The binder covers a mostly helical surface on a tail protein from a viral metagenome. The patch mixes hydrophobic side chains with charged ones and takes in several loops, so a partner has both greasy and polar chemistry to match.

The target's sequence: MMIKGLGLSETKDYISEYDKGVEKTTWKIGVLDSDIFDLVGGNVLNRLSAMTEVVRFGLKGFANFKDNSGNEITFHTTNRIIGAVTYKIVADSIMKVIPPEIKYELANEIIKLSQLSEQEIKN

The starting design, a helical minibinder of 70 residues: SELEELLAGLPEAEQERIRQENVEAFQAMRKIAFEFMGPLSEEEQRQVDEALMADLSEYSQAVVREMLAQ

Modelled complex:
């Protein structure tokens, strides 16, 4: 039986509007659970600062992401414990190499996806 | 910085291309941030611009500040 609230396991492939490469980087983005969504979106005065955290929790993978030498960058995560829950989040080494405009773009898309999923599930 | 020294060794056309890329990246960040934040006053827009600047390298900040001064 499929549980409707498991939108948290669903992902979407996304290609940046600003990607000018022949082989595009494909970003795999997912939905933030409501606890994380509330945490990153709850401080109106600091919503901009939350965009990095949105990517940290919502980016689930990528393909064709290369460093300046043309070598493929491998996606990996670390664990973050919040309350009783352990989240797999994007490693700092990955976060440091994502171009800032891409991070902002991904954060916005993750939020849009999360808002749509939340409304549809009515959690 | 080492990045600035490397860029200075490139043909002027390449330096201009790199400057333009930095401007476009900032404009993308700005567009996305304003969409995320909703309607902002002119003063709030300036505050957001400075916060976005903090996410840029020193080179990128210099390029963007020159653009904004125009």
């Amino acid at each position: 039986m499929m549980i409707k609230g498991l939108g948290l396991s669903e992902t979407k492939d996304y290609i940046s509007e600003y990607d000018k490469g022949v082989e595009k980087t494909t970003w795999k983005i997912g939905v933030l659970d409501s606890d994380i969504f509330d945490l990153v979106g709850g401080n109106v005065l600091n919503r901009l600062s939350a965009m990095t955290e949105v990517v940290r929790f919502g980016l689930k993978g990528f393909a064709n992401f290369k460093d300046n030498s043309g070598n493929e960058i491998t996606f990996h995560t670390t664990n973050r414990i919040i309350g009783a829950v352990t989240y797999k989040i994007v490693a700092d080494s990955i976060m440091k190499v994502i171009p800032p405009e891409i991070k902002y773009e991904l954060a916005n898309e993750i939020i849009k996806l999360s808002q749509l999923s939340e409304q549809e599930i009515k959690n | 910085s080492e990045l600035e020294e490397l860029l200075a060794g490139l043909p002027e056309a390449e330096q201009e291309r790199i400057r333009q890329e930095n401007v476009e990246a900032f404009q993308a960040m700005r567009k996305i941030a304003f969409e995320f934040m909703g309607p902002l006053s002119e003063e709030e827009q300036r505050q957001v611009d400075e916060a976005l600047m903090a996410d840029l390298s020193e080179y990128s900040q210099a390029v963007v500040r020159e653009m904004l001064a125009q």

Each step edits the current lead, meaning the best design so far, and is judged against it. All structures and binding outcomes here are computational estimates, and none has been measured.

## Step 1: Q45K

In terms of predicted binding, Q45K is neither a gain nor a loss. Gln45 sits in the binder's third helix and makes no consistent contact with the target, and the same holds for lysine. The new positive charge apparently has nothing to act on, and the starting design remains the current lead.

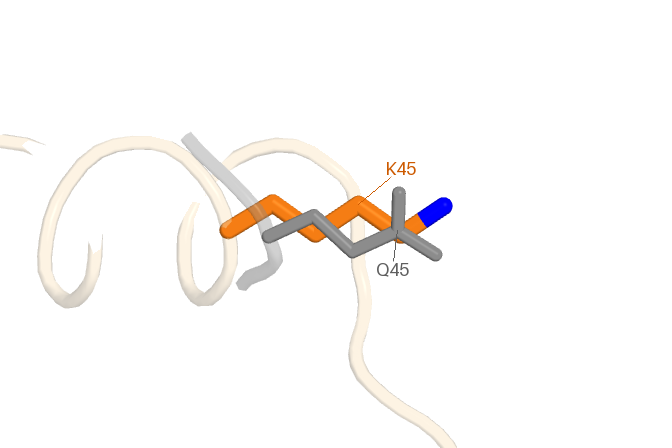
Q45K has no target residue near enough to draw; close-ups show the old side chain in gray, the new one in orange and target residues in blue. Dashes in these pictures mark polar contacts in a single prediction; the text counts only contacts that most of the models share.

## Step 2: A25Y

In the model, A25Y appears to compromise binding. Ala25, in the binder's second helix, rests against the target's Glu101, whereas the tyrosine variant cannot be placed on the target with confidence. A large ring may simply not fit where a methyl group does, and the edit is dropped.

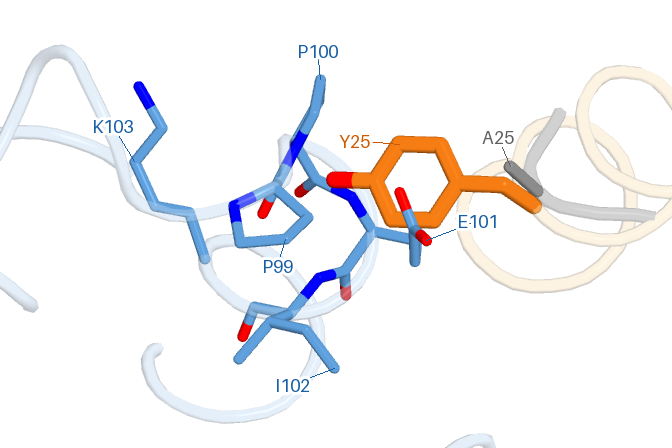
A25Y, overlaid on the earlier pose, beside target residues Pro99 through Lys103.

## Step 3: L52K

With L52K applied, binding is expected to weaken. Leu52, in the binder's third helix, nestles against the target's Leu48 and Tyr104, and with lysine there the complex becomes uncertain. The likely cost is burying a charge on a surface that suits a hydrocarbon side chain. Leucine stays.

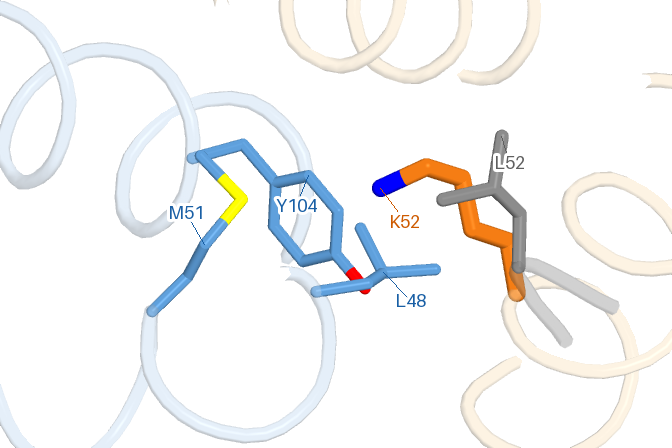
L52K, overlaid on the earlier pose, with the target's Leu48, Met51 and Tyr104.

## Step 4: E35F

The computed outcome of E35F is a loss in target engagement. Glu35, in the binder's second helix, forms a salt bridge with the target's Lys112. Phenylalanine has no charge to sustain that pairing, which may explain the decline, though the variant gives no reliable structure to inspect. It is set aside.

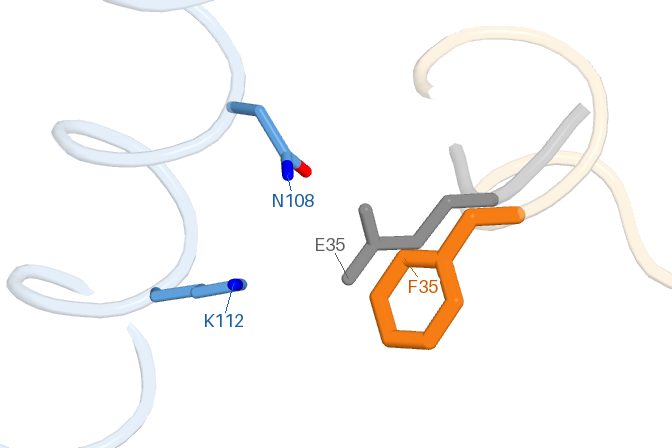
E35F, overlaid on the earlier pose, near the target's Asn108 and Lys112.

## Step 5: A25V

A25V is predicted to preserve affinity. Valine leans on the target's Glu101 just as alanine does, and the binder's Val48 and Ala51 pick up contact with the target's Leu48, to no net benefit. Position 25 seems to have room for a small branched side chain, though not for tyrosine. The current lead keeps alanine.

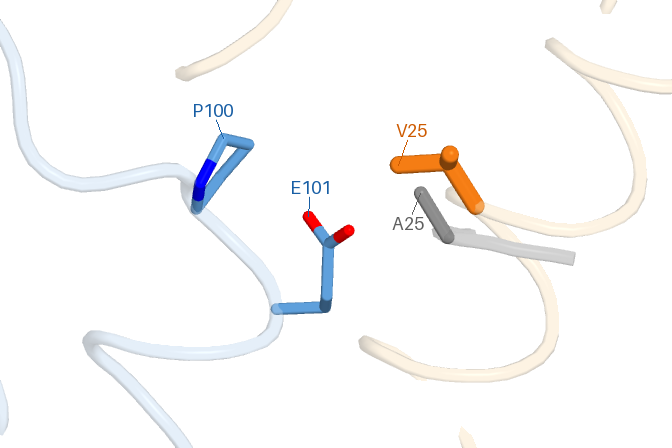
A25V next to the target's Pro100 and Glu101.

## Step 6: E35K

For modelled binding, E35K is a step backward. The binder's Glu35 pairs with the target's Lys112, and lysine would turn that attraction into repulsion, although its actual contacts are unresolved. Since neutral and positive replacements both fare worse, the negative charge probably matters in this design, and it is retained.

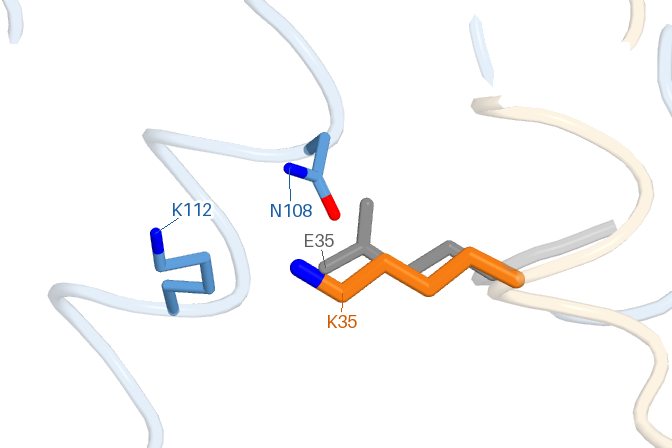
E35K with the target's Asn108 and Lys112.

## Step 7: F36P

By the calculation, F36P appears to impair binding. Phe36, in the binder's second helix, lies against the target's Arg47, Met51 and Ile111, while the proline variant finds no convincing placement. Proline both removes the ring and lacks the backbone NH that a helix uses for hydrogen bonding, so either effect could be responsible. Phenylalanine stays.

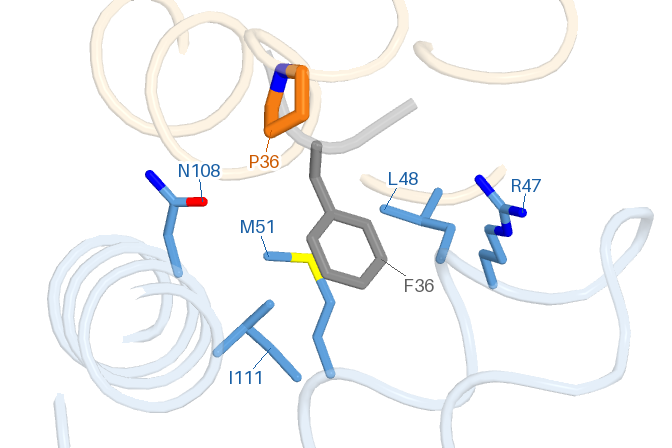
F36P, overlaid on the earlier pose, among the target's Arg47, Leu48, Met51, Asn108 and Ile111.

## Step 8: M37L

With M37L in place, predicted binding is enhanced. Met37, in the binder's second helix, touches the target's Arg47 and Leu48. Leucine keeps those contacts, reaches the target's Val44 and adds a backbone hydrogen bond to Arg47. Its branched, less flexible side chain may settle more neatly against this largely hydrophobic stretch of helix. The variant becomes the current lead.

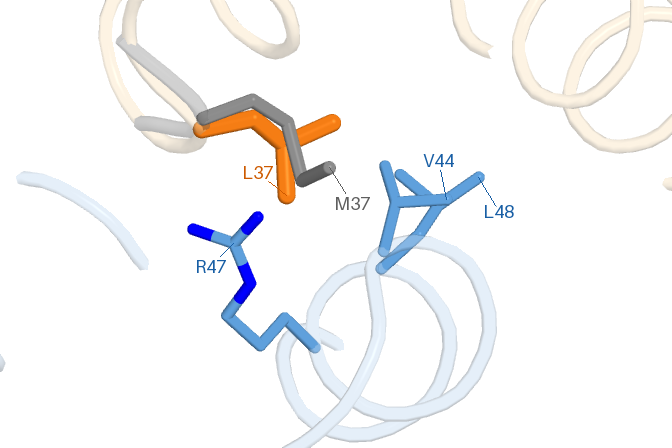
M37L beside the target's Val44, Arg47 and Leu48.

## Step 9: V63R

The outcome of V63R is a large gain in computed engagement. Val63, in the binder's third helix, has no lasting contact with the target, and arginine only grazes the target's Asn68, which hardly explains so big a change.

A clue lies a helical turn away, where the binder's Tyr59 now settles onto the target's Val97, Pro99 and Pro100. Arginine may help indirectly, by favoring a seating of the helix that brings this ring into play. V63R joins M37L in the current lead.

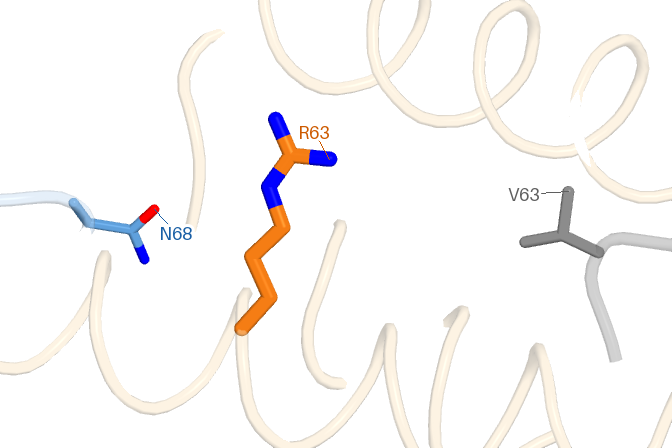
V63R near the target's Asn68, with the old binder overlaid on the new pose.

## Step 10: A33Y

A33Y is predicted to lower affinity sharply. Ala33, in the binder's second helix, just brushes the target's Leu48, and the tyrosine variant has no dependable bound arrangement. A light contact need not mean ample free space, and the ring probably crowds the interface. The edit is discarded.

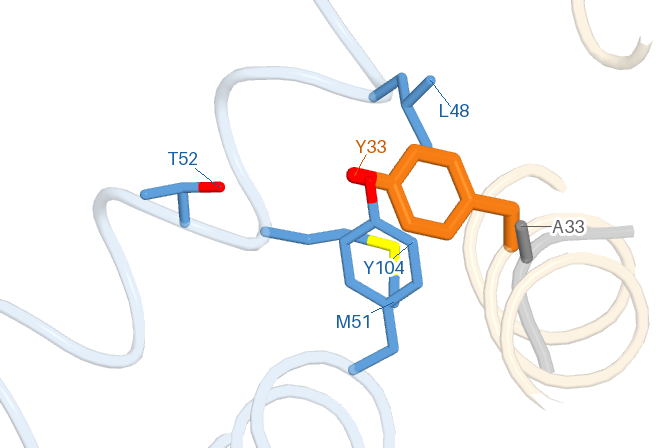
A33Y, overlaid on the earlier pose, with the target's Leu48, Met51, Thr52 and Tyr104.

## Step 11: F36W

In terms of computed binding, F36W is level with the current lead. The binder's Phe36 contacts the target's Met51 and Ile111. Tryptophan keeps these, extends to the target's Ala107 and Asn108, and hydrogen bonds to the backbone of its Arg47. The binder's Ala33 also meets the target's Tyr104. The added contacts do not explain why the result is flat, and phenylalanine is kept.

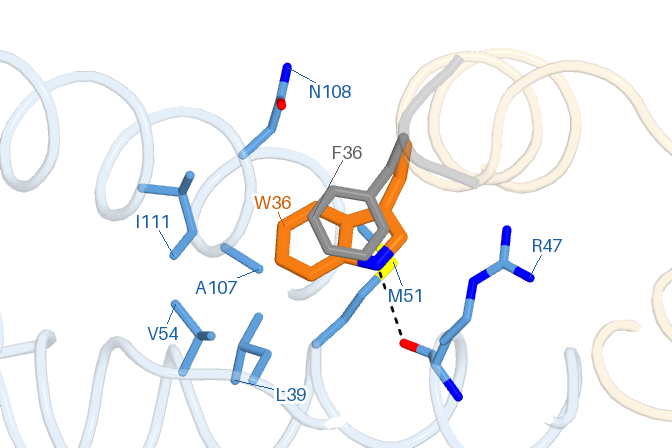
F36W among target residues including Arg47, Met51, Ala107, Asn108 and Ile111.

## Step 12: M67Q

In the prediction, M67Q appears to be neutral. Met67, late in the binder's third helix, only skims the target's Asn68, and glutamine holds no regular contact at all. There seems to be little to lose here, and the current lead is unchanged.

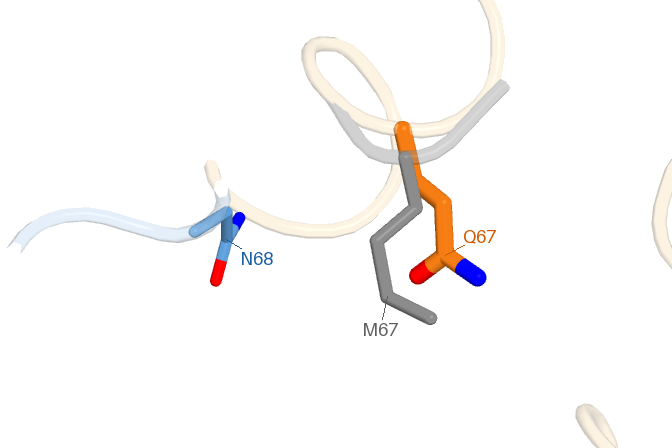
M67Q near the target's Asn68.

## Step 13: A25Y+Q70K

With A25Y+Q70K applied, binding is expected to fall steeply. Beforehand, the binder's Ala25 lightly touches the target's Glu101, and its terminal Gln70 hydrogen bonds to the target's Ser69. Afterward, neither position can be located reliably at the interface. A25Y is unfavorable alone in step 2 and is a plausible contributor, but the share due to Q70K is unknown. Neither edit is carried forward.

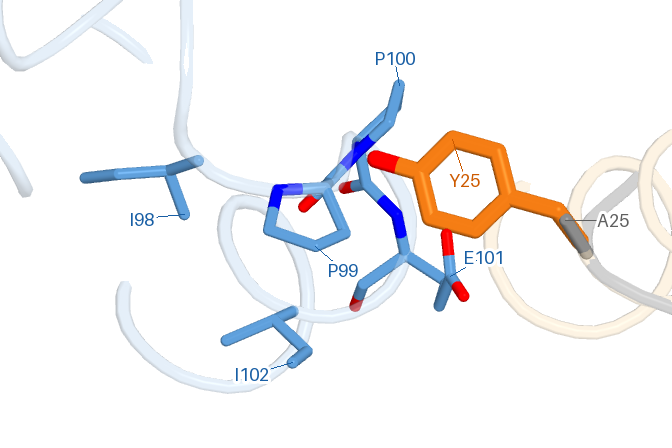
The A25Y edit of the pair, overlaid on the earlier pose, beside target residues Ile98 through Ile102.

## Step 14: Y59R

For modelled engagement, the outcome of Y59R is a heavy loss. Tyr59, in the binder's third helix, spreads across the target's Val97, Ile98, Pro99 and Pro100, of which arginine retains only Pro100. A new contact between the binder's Ala33 and the target's Tyr104 does not compensate. Aromatic rings stack well on prolines, and a flexible, charged chain is probably a poor cover for this nonpolar stretch. Tyrosine stays.

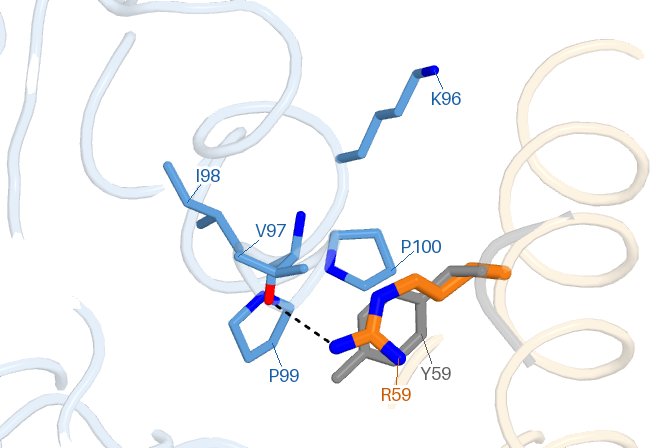
Y59R alongside target residues Lys96 through Pro100.

## Step 15: A33V+D55E

A33V+D55E is predicted to enhance affinity. In the binder's second helix, Ala33 scarcely reaches the target's Leu48, while valine sits against both Leu48 and Tyr104. In the binder's third helix, Asp55 hydrogen bonds to that same Tyr104. Glutamate, one carbon longer, keeps the bond, lies against the tyrosine and forms a salt bridge with the target's Lys103.

Meanwhile, the binder's Leu37 loses touch with the target's Val44 and Leu48. Both edits look like useful small extensions, but neither is tested alone, so the credit belongs to the pair. Both enter the current lead.

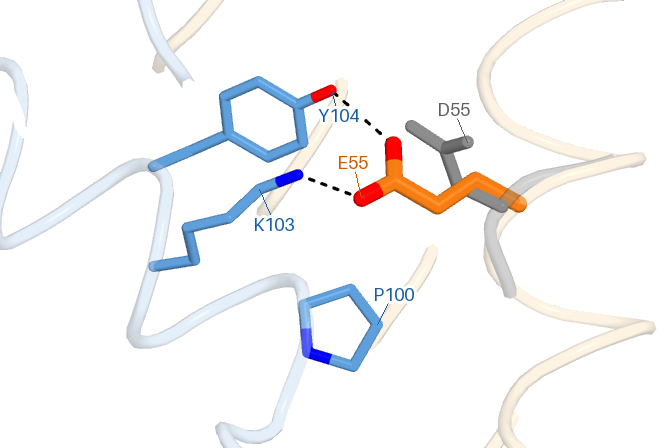
The D55E edit of the pair with the target's Pro100, Lys103 and Tyr104.

## Step 16: V48Y+R63A

In terms of predicted binding, V48Y+R63A is a long way behind the current lead. In the binder's third helix, Val48 rests on the target's Val44, and Arg63 by now makes a backbone hydrogen bond to the target's Asn68. The variant's contacts are too uncertain to describe. Tyrosine may be too bulky, and alanine may undo the benefit of V63R, but the effects cannot be separated. Both edits are dropped.

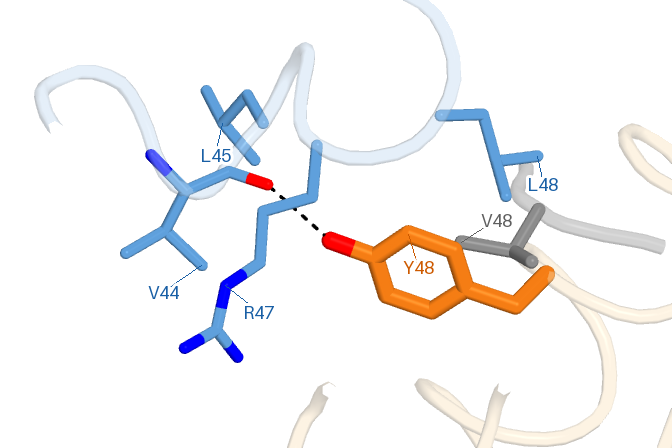
The V48Y edit of the pair with the target's Val44, Leu45, Arg47 and Leu48.

## Step 17: F36Y

By the model's estimate, F36Y appears to leave binding unchanged. Tyrosine lies against the target's Met51 and Ile111, just as the binder's Phe36 does. Together with the tryptophan result, this suggests that any of these aromatic rings will serve and that the hydroxyl adds little. Phenylalanine remains.

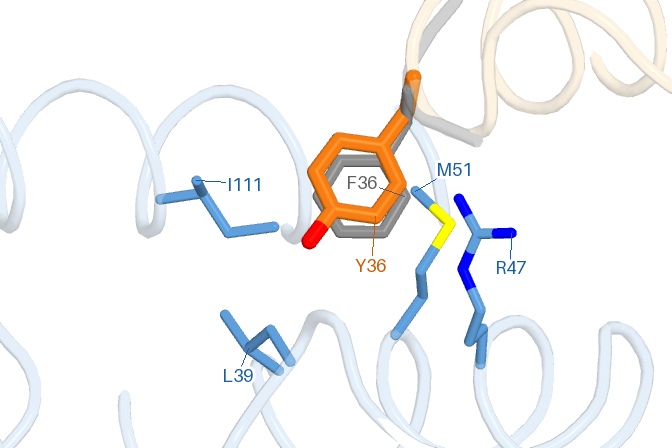
F36Y with the target's Leu39, Arg47, Met51 and Ile111.

## The final design

The best design carries A33V+M37L+D55E+V63R. It is predicted to bind far better than the starting design, and its interface is modelled with confidence.

Its sequence: SELEELLAGLPEAEQERIRQENVEAFQAMRKIVFEFLGPLSEEEQRQVDEALMAELSEYSQARVREMLAQ

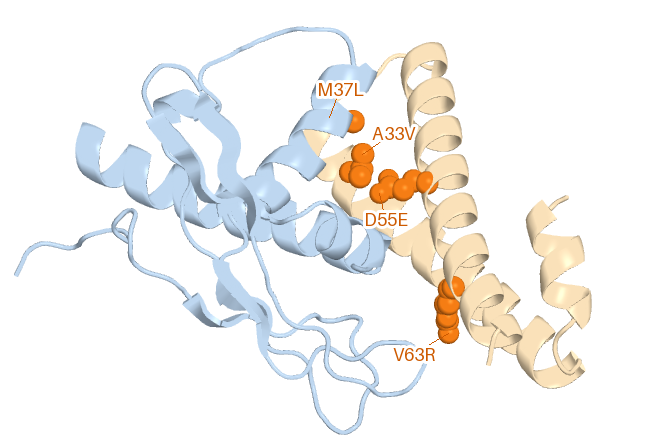
The whole final complex, with the target in pale blue, the binder in pale orange and the side chains that differ from the start as orange spheres.

## What this target wants

The predictions favor a hydrophobic core laid over the target's Leu48, Met51 and Tyr104. The binder supplies it with Met29, Ile32, Val33, Phe36 and Leu52, although the first two are never varied. Position 36 does about equally well with phenylalanine, tyrosine or tryptophan, and leucine is preferred to methionine at 37. Another anchor is the binder's Tyr59, whose ring covers the target's Val97, Pro99 and Pro100.

Around that core, the models favor polar side chains with reach. Glutamate at binder position 55, introduced together with valine at 33, engages the target's Lys103 and Tyr104. Arginine at 63 is strongly preferred to valine, perhaps through the seating of Tyr59. Glutamate at 35 beats phenylalanine and lysine in the starting design, although its salt bridge is not among the final contacts.

The predictions argue against tyrosine at binder positions 25 and 33, where alanine or valine fits, against proline at 36, and against a positive charge in place of Leu52 or Tyr59. Overall, they favor nonpolar side chains sized to the space available, with charges kept where they can meet a polar partner or water.